# Mutating a minibinder against a YhcH/YjgK/YiaL family protein

The target was a YhcH/YjgK/YiaL family protein from a Flavobacteriaceae bacterium, and the binder was a helical miniprotein of 71 residues.

Target sequence, possibly one domain of the protein: MIIDTLENSDLYVTLHPNFKKAFDYLKNTNFAILPSGRQEIEGDVIFAMVNKYDTNTPDVVQLEAHKKYIDVQYVYSGSETLGFLPLTKQTPSQAYDTENDFQLFEEKYDELTFKKGMFSILYPNDIHAPGLIDKTSEAVLKIVVKVLI

Starting binder sequence: GLSRREARRRAKRLIRLNAYTAQQYFGMTAEDVDRAIASDERLIKRFLRKAIAKMRPLRRMAREYLAGLEQ

The two are predicted to dock like this:
Amino acid sequence: MIIDTLENSDLYVTLHPNFKKAFDYLKNTNFAILPSGRQEIEGDVIFAMVNKYDTNTPDVVQLEAHKKYIDVQYVYSGSETLGFLPLTKQTPSQAYDTENDFQLFEEKYDELTFKKGMFSILYPNDIHAPGLIDKTSEAVLKIVVKVLI
Amino acid sequence: GLSRREARRRAKRLIRLNAYTAQQYFGMTAEDVDRAIASDERLIKRFLRKAIAKMRPLRRMAREYLAGLEQ
């Protein structure tokens, strides 16, 4: 798992052939005027999801992991808690869904605060729960760039 | 069984708690989610059917709420 601010993204562009494209997209797009939903970058090789939601922390937090795509998650506005846990030998609470590229976990996890201008890179071994409350429930504009492995 | 009104109320709360999931995995926009929360029953049912199909942790509740709406 990588966590940093968008200003520092150049440190990571060599870790995958499409990371430069992902970060250029994040730097050069005015998300404030975009509708929520899928945004095209390059077919199914790299695309973005624009999400607008209020943070919430359910009584039982569902964590997720992906196998097909790396997530570059970017907080454009608002603040949220990200739950995280390295995938080692845990058994999924819901088996991998090949159509939607996720599996689910119910595990104890660590927390990080995600503020405006911060991003994470979440690899397949990065179990995570986005969108949790930081201090109080608040509106978040969050972009998830999906980068094919 | 839940009354139609109570099923709708609980379904709307479930949608609020899962707005990220709806947008990432159910093909619903933020506008769709807002309309569902504002009692667009077609969109509430869409969320519930997707939850039944894709999200085991939500399935029991989603089935109960959908049954209440369809009585």
């Amino acid at each position: 798992m990588i966590i940093d601010t968008l200003e520092n993204s150049d440190l990571y562009v060599t870790l995958h052939p499409n990371f430069k494209k992902a970060f250029d997209y994040l730097k050069n797009t005015n998300f404030a005027i975009l509708p929520s939903g899928r945004q095209e970058i390059e077919g199914d090789v790299i695309f973005a999801m624009v999400n607008k939601y209020d943070t919430n922390t359910p009584d039982v937090v569902q964590l997720e992991a992906h196998k097909k795509y790396i997530d570059v998650q970017y907080v454009y506005s608002g603040s949220e808690t990200l739950g995280f846990l390295p995938l080692t030998k845990q058994t999924p609470s819901q088996a991998y869904d090949t159509e939607n590229d996720f599996q689910l976990f119910e595990e104890k996890y660590d927390e990080l605060t995600f503020k405006k201008g911060m991003f994470s890179i979440l690899y397949p071994n990065d179990i995570h729960a986005p969108g949790l409350i930081d201090k109080t429930s608040e509106a978040v504009l969050k972009i998830v760039v999906k980068v094919l492995i | 069984g839940l009354s139609r009104r109570e099923a709708r109320r609980r379904a709307k709360r479930l949608i609020r708690l899962n707005a990220y999931t709806a947008q990432q995995y159910f093909g619903m926009t933020a506008e769709d989610v807002d309309r569902a929360i504002a009692s667009d029953e077609r969109l509430i049912k869409r969320f519930l059917r997707k939850a039944i199909a894709k999200m085991r942790p939500l399935r029991r509740m989603a089935r109960e709420y959908l049954a209440g709406l369809e009585q």

The site combined strands of the target with neighboring loops. In the binder's first helix, L17 rested on target N56, and Y20 on target Y53 and P130. Binder Q23 and Q24 met the target strand carrying M49, N51 and K52, while binder Y25 reached target E64 and F102. In the second helix, A30 lay beside target S36. Further along, binder residues 54 to 57 faced target Q62, Q94, N100, F102 and L104.

Binding was never measured; every structure and outcome here was computed. Each design was built from and compared with the parent sequence, meaning the best design up to that point.

## Y25→Q and M55→A

Binder Y25 hydrogen-bonded to target E64 and lay against both E64 and F102. M55, in a binder loop, touched target F102 and L104. With glutamine and alanine in their places, the design was expected to be a far weaker binder and was dropped.

The complex could not be modelled reliably, leaving the new contacts unknown. Removing two hydrophobic partners of target F102 was a plausible cause, although the share of each mutation could not be separated.

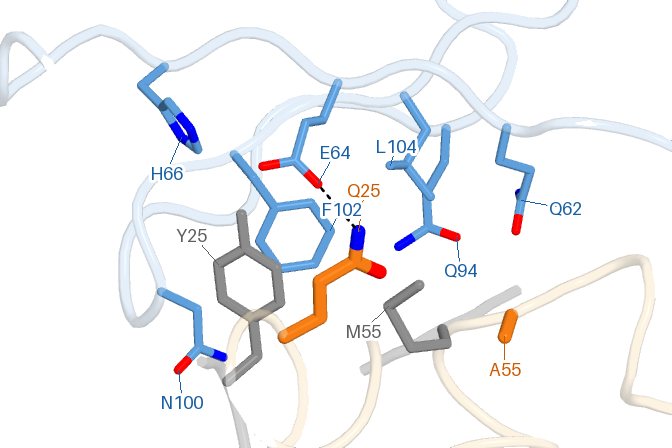
Y25→Q and M55→A near target E64, F102 and L104, with old side chains in gray, new ones in orange and target residues in blue. Each close-up shows one of several predicted models, with close polar atoms joined by dashes; the discussion ignores those that don't recur across predictions.

## Q24→D and M55→F

Binder Q24 lay against target M49 and N51 and hydrogen-bonded to the latter. It became aspartate, while M55, beside target F102 and L104, became phenylalanine. The prediction was a weaker binder, so the parent sequence stayed.

F55 kept both of methionine's partners, and binder R56 gained contact with target Q94. D24, however, brought a negative charge close to target E64. Repulsion was a likely explanation, though a cost from F55 could not be excluded.

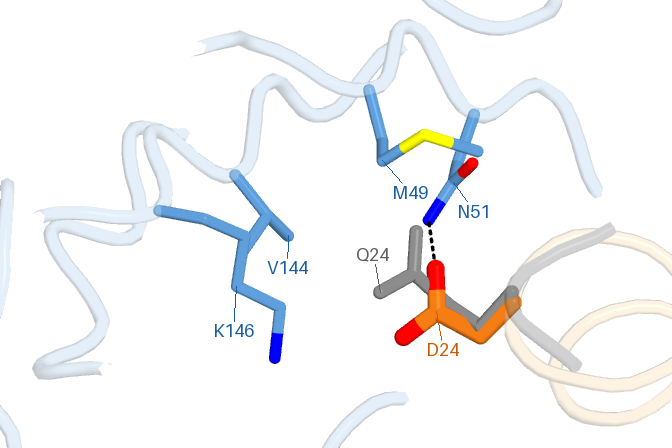
Q24→D with target M49, N51, V144 and K146.

## Q24→Y

Binder Q24, the partner of target M49 and N51, was next changed alone, to tyrosine. This design was expected to bind far more weakly and was discarded.

No trustworthy arrangement of the two chains emerged. A rigid aromatic ring may have fitted poorly where a slender, flexible amide had been.

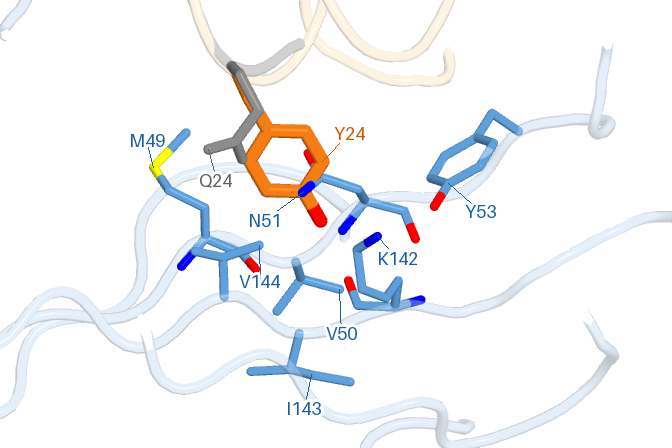
Q24→Y laid onto the parent's pose, near target M49, N51, Y53 and V144.

## Y20→P and K54→Y

Binder Y20 covered target Y53 and P130. K54, at the end of the third helix, hydrogen-bonded to target N100 and, through its backbone, to target Q94. Substituting proline and tyrosine gave what was expected to be a weaker binder, and neither was kept.

P20 touched only target Y53, Y54 lost the bond to N100, and binder Q24 no longer rested on N51. Proline lacks a backbone amide hydrogen and may have disturbed the first helix, but either mutation could have contributed.

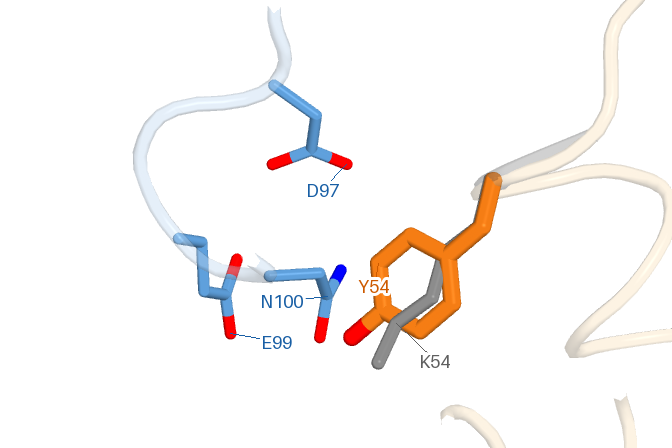
K54→Y beside target D97, E99 and N100.

## A30→E

Binder A30, whose backbone hydrogen-bonded to target S36, became glutamate. Weaker binding was predicted, and alanine remained.

E30 preserved the backbone bond and reached target K52, as did binder Q23, while binder Q24 lost its packing against N51. No salt bridge appeared despite the neighboring opposite charges, and the contacts did not clearly explain the loss.

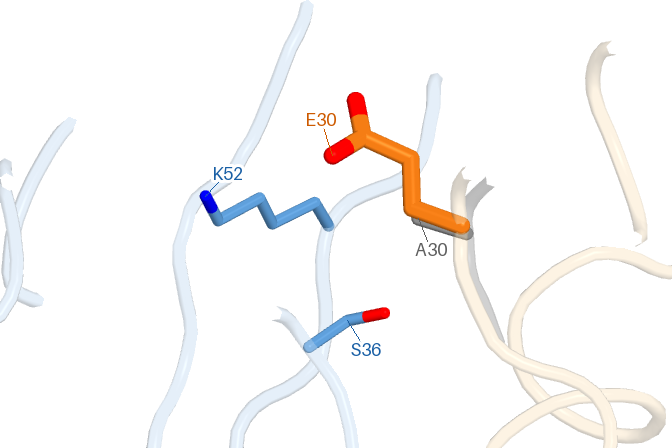
A30→E with target S36 and K52.

## L17→R

In the first helix, binder L17 touched target N56. With arginine there, the design was expected to be a stronger binder, and it became the parent sequence.

R17 lay along target N56 and P58, made a backbone hydrogen bond to N56 and formed a salt bridge with D59. Elsewhere, binder N18 bonded to target Q62, Y20 reached K142, P57 traded Q62 for V60, and K54 lost its bond to N100. A polar side chain probably suited this polar target loop better than leucine did.

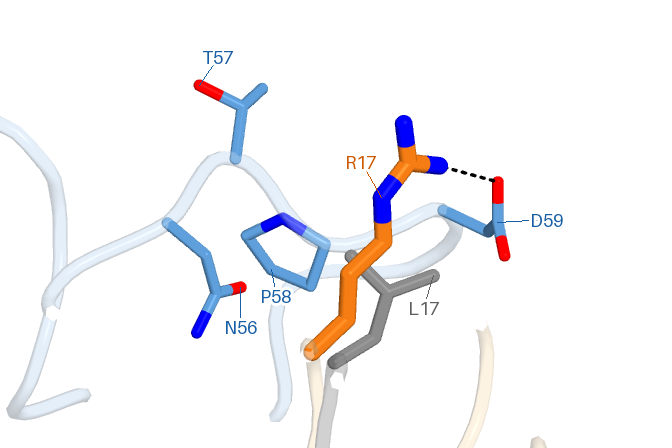
L17→R against target N56, T57, P58 and D59.

## R17→N

Binder R17, in contact with target N56, P58 and D59, was shortened to asparagine. Predicted binding was essentially unchanged, and arginine was retained.

N17 kept the interactions with target N56 but reached neither P58 nor D59. Binder R13 took over the salt bridge, suggesting that a charge at position 17 itself was dispensable.

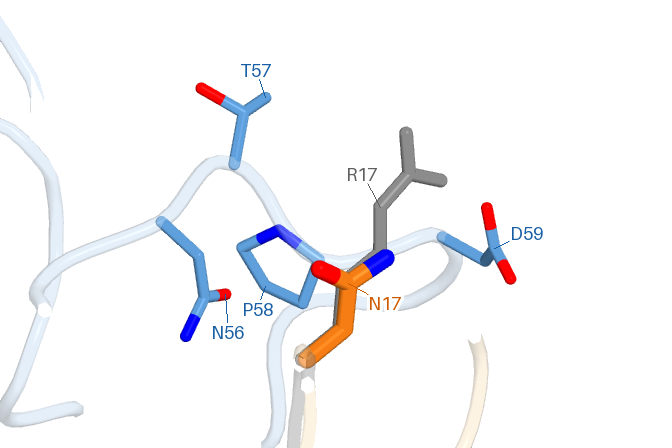
R17→N beside the target stretch from N56 to D59.

## N18→T and Q24→H

These first-helix residues each made a hydrogen bond, binder N18 to target Q62 and binder Q24 to target N51. Threonine and histidine together were expected to give a much weaker binder and were not carried forward.

T18 had no consistent partner. H24 touched target M49 and V144 but left N51, and binder P57 lost V60. The two missing hydrogen bonds may have mattered, though neither mutation was tested alone.

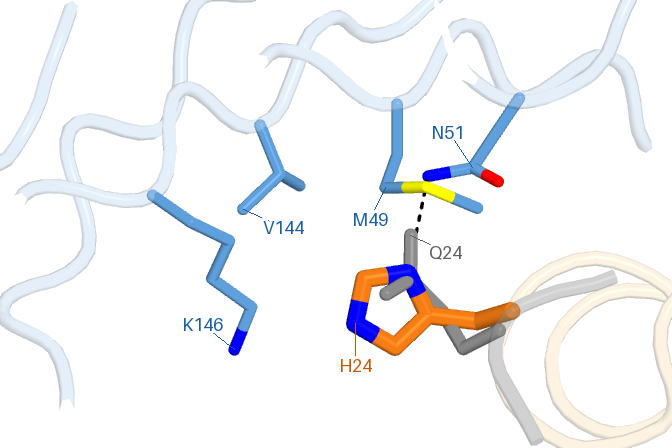
Q24→H among target M49, N51, V144 and K146.

## I52→L

Binder I52, in the third helix, had no lasting contact with the target. Its leucine variant was expected to bind about as well as the parent sequence, which stayed in place.

L52 likewise found no steady partner, as suited a conservative swap outside the interface. Binder R17 lost its backbone bond to target N56 at no apparent cost.

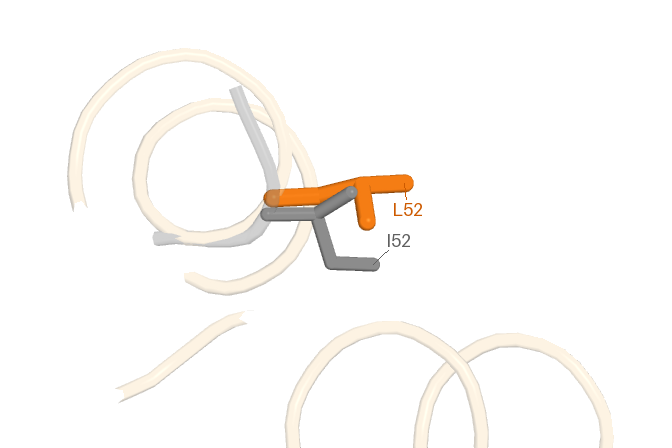
I52→L, with no target residue near enough to draw.

## R56→Q

Binder R56, opening the fourth helix, hydrogen-bonded to the backbone of target S93. It also leaned on target Q94 and bonded to it through its own backbone. Glutamine made little difference to predicted binding and was not adopted.

Q56 lost S93 but kept both Q94 interactions, so the S93 bond probably added little. The backbone bond to target N56 also passed from binder R17 to R16.

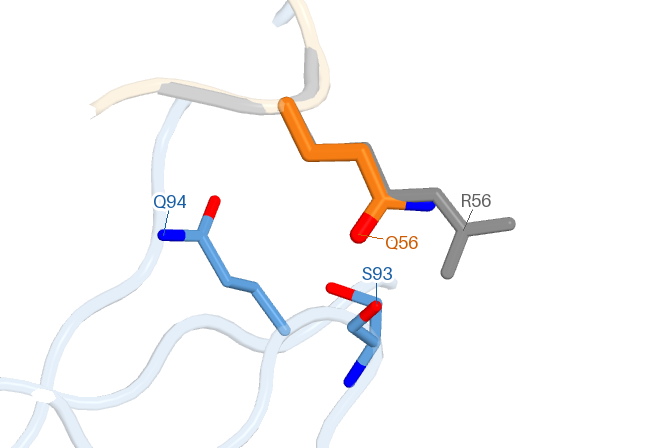
R56→Q with target S93 and Q94.

## T21→N and Q24→F

Binder T21, in the first helix, only grazed target Q62, while Q24 engaged target M49 and N51. They became asparagine and phenylalanine. A weaker binder was expected, leaving the parent sequence unchanged.

N21 gained a hydrogen bond to Q62 as binder N18 lost its own. F24 covered target M49, N51 and V144 but could not hydrogen-bond, and binder Y20 lost N51 and K142. The added hydrophobic contact apparently did not repay these losses.

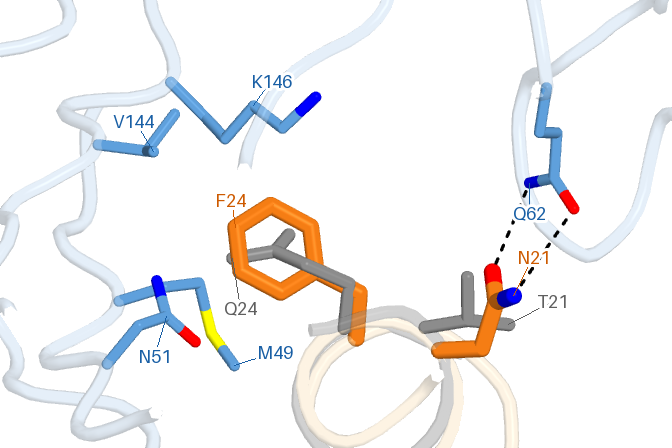
Q24→F and T21→N near target M49, N51, Q62 and V144.

## Q24→N and P57→W

Binder Q24, on target M49 and N51, was shortened to asparagine. P57, which sat in the fourth helix against target V60 and L104, became tryptophan. The pair was expected to weaken binding and was set aside.

N24 kept the N51 hydrogen bond but lost its packing. W57 touched V60 and bonded to Q62, yet neither it nor binder M55 reached target L104, and binder N18 lost its Q62 bond. Poorer packing in either region could have been responsible.

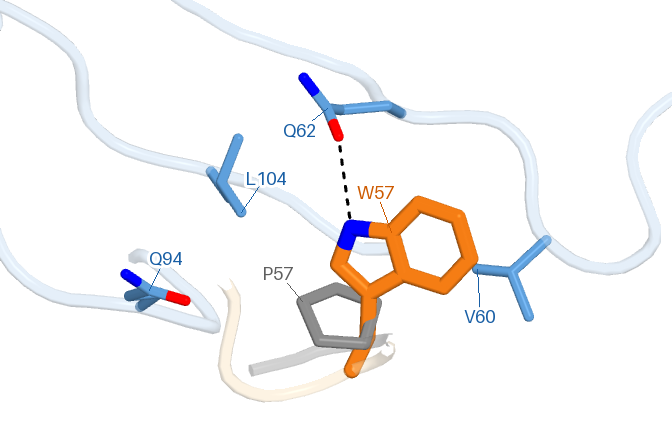
P57→W with target V60, Q62, Q94 and L104.

## K54→V

In the parent sequence, binder K54 held the target only through a backbone hydrogen bond to Q94. Valine was expected to make a stronger binder, and it joined R17 in the parent sequence.

V54 kept that bond and settled against target F102. Binder P57 regained Q62, although R17 lost its salt bridge, N18 its Q62 bond and Y20 its N51 contact. A compact hydrophobic group against the aromatic ring probably outweighed those losses.

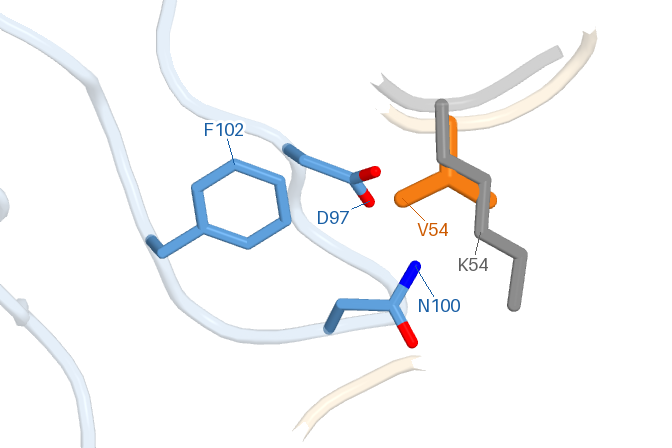
K54→V beside target D97, N100 and F102.

## R56→N and P57→S

Binder R56 contacted target S93 and Q94, and P57 rested on target Q62 and L104. With asparagine and serine, predicted binding fell, so both original residues stayed.

Binder N56 kept the Q94 interactions but lost S93. S57 touched only Q62, while binder M55 picked up L104. Since R56→Q had shed the S93 bond harmlessly, losing proline's rigid, nonpolar ring was the likelier cause.

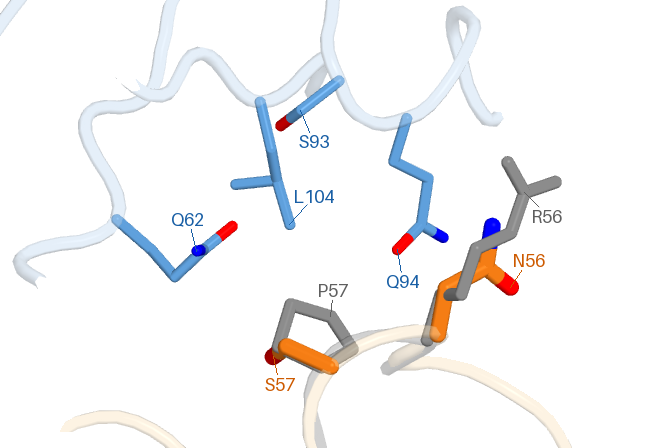
R56→N and P57→S with target Q62, S93, Q94 and L104.

## D40→G

D40 lay in a binder loop and had no regular target partner. Changed to glycine, it gave a design expected to be neither a stronger nor a weaker binder, and aspartate was kept.

G40 made no steady contact either, and the loop seemed to tolerate the added flexibility.

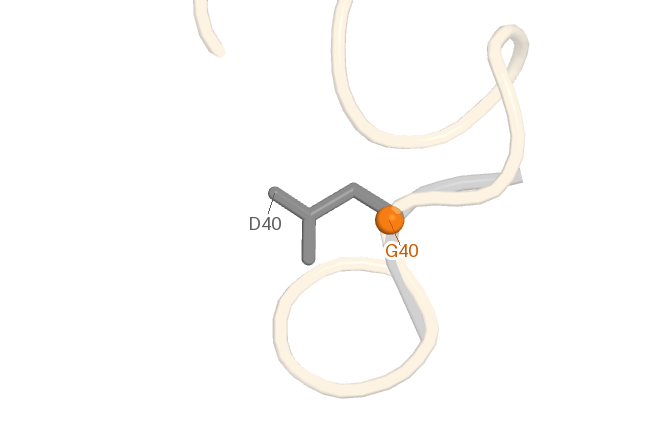
D40→G, with no target residue within drawing range.

## R17→Y and A19→K

Binder R17 lay on target N56 and made a backbone bond to it, while nearby A19 just brushed target Y53. The design with tyrosine and lysine was expected to be a far weaker binder and was dropped.

Y17 still touched N56 but lost the bond. K19 lay against target Y53 and formed a salt bridge with D54, and binder Y20 and A30 also gained contacts. These changes did not explain so large a loss.

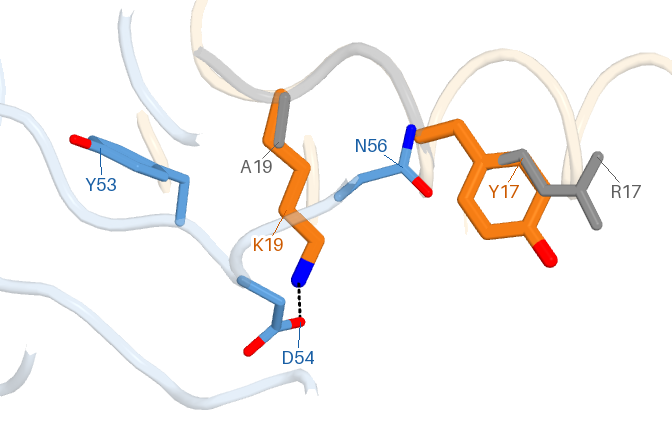
A19→K and R17→Y near target Y53, D54 and N56.

## Y20→L and M61→R

Binder Y20 rested on target Y53 and P130 and by now hydrogen-bonded to E64. M61, in the fourth helix, had no stable target contact. Leucine and arginine together were expected to yield a stronger binder, and both entered the parent sequence.

L20 fitted against target N51, Y53 and P130, while R61 found no steady partner. Binder Q24 switched its hydrogen bond from target N51 to E64, and A30 gained contact with K52. The smaller leucine may have let the helix seat better, but a contribution from R61 remained possible.

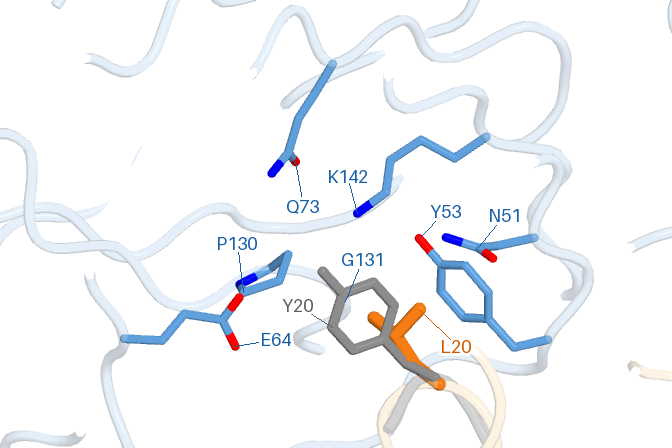
Y20→L among target N51, Y53, E64, P130 and K142.

## A30→Y and E31→L

In the second helix, binder A30 touched target K52 and bonded through its backbone to S36, to which binder E31 also hydrogen-bonded. Tyrosine and leucine were predicted to weaken binding, and neither was retained.

Y30 kept alanine's contacts, whereas L31 scarcely reached S36. The lost hydrogen bond, or extra bulk beside this polar loop, may have accounted for the result.

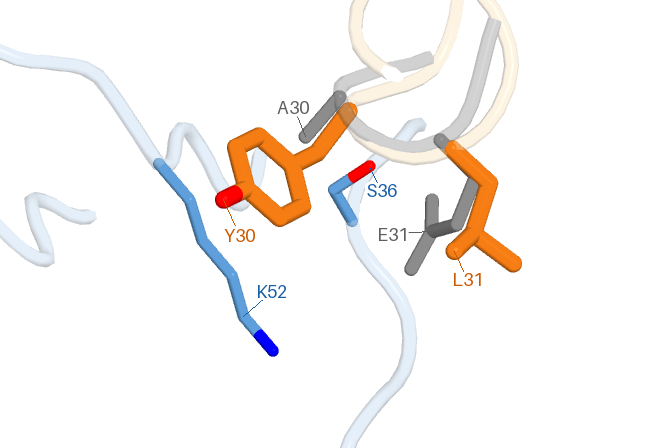
A30→Y and E31→L with target S36 and K52.

## V54→K

Binder V54, which touched target F102 and made a backbone bond to Q94, was returned to lysine. The reverted design was expected to be a weaker binder, so valine stayed.

K54 kept the backbone bond but lost F102. Binder R17 stopped resting on target N56 and Q24 lost its E64 bond, while M55 gained L104 and R61 paired with D59. Valine had thus been favored in two backgrounds, supporting the inference that its F102 contact mattered.

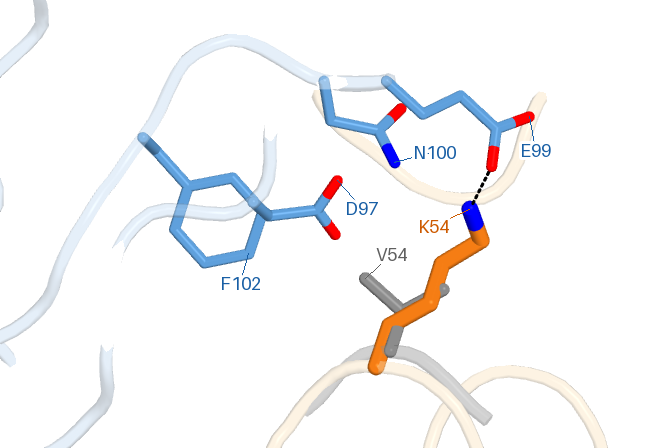
V54→K beside target D97, E99, N100 and F102.

## L17→R, Y20→L, K54→V and M61→R together

The best design overall carried these four mutations. It was expected to be a far stronger binder than the starting design, and its interface was predicted with confidence.

Final binder sequence: GLSRREARRRAKRLIRRNALTAQQYFGMTAEDVDRAIASDERLIKRFLRKAIAVMRPLRRRAREYLAGLEQ

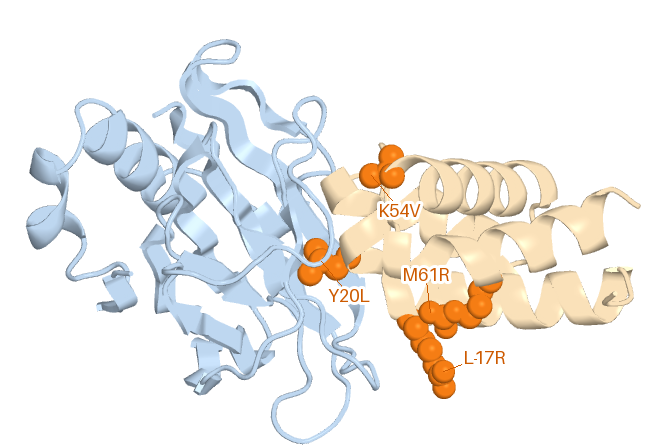
The whole final complex, with the target in pale blue, the binder in pale orange and side chains that differ from the start as orange spheres.

## What this target wants from a binder

Along the binder's first helix, the predictions favored a polar residue at 17, arginine or asparagine, beside target N56. Leucine at 20, tested only alongside R61, suited target N51, Y53 and P130. Binder Q23, never varied, held the strand at target N51 and K52, while Q24 and Y25 hydrogen-bonded to target E64. Every design that replaced Q24 fared worse, although only tyrosine was tested alone. In the second helix, small A30 and hydrogen-bonding E31 were preferred beside target S36.

Around target F102 and L104, the predictions favored hydrophobic contact from binder Y25, V54, M55 and P57, with the cleanest evidence for valine at 54. Positions 54 and 56 held target Q94 through their backbones, and 56 accepted arginine or glutamine.

The predictions argued against an acid or a ring at 24, glutamate at 30 and lysine at 54. With less certainty, because the mutations came in pairs, they also disfavored proline at 20, tyrosine at 17 combined with lysine at 19, and stripping nonpolar surface from 25, 55 or 57. An added contact or salt bridge was not enough by itself to improve predicted binding.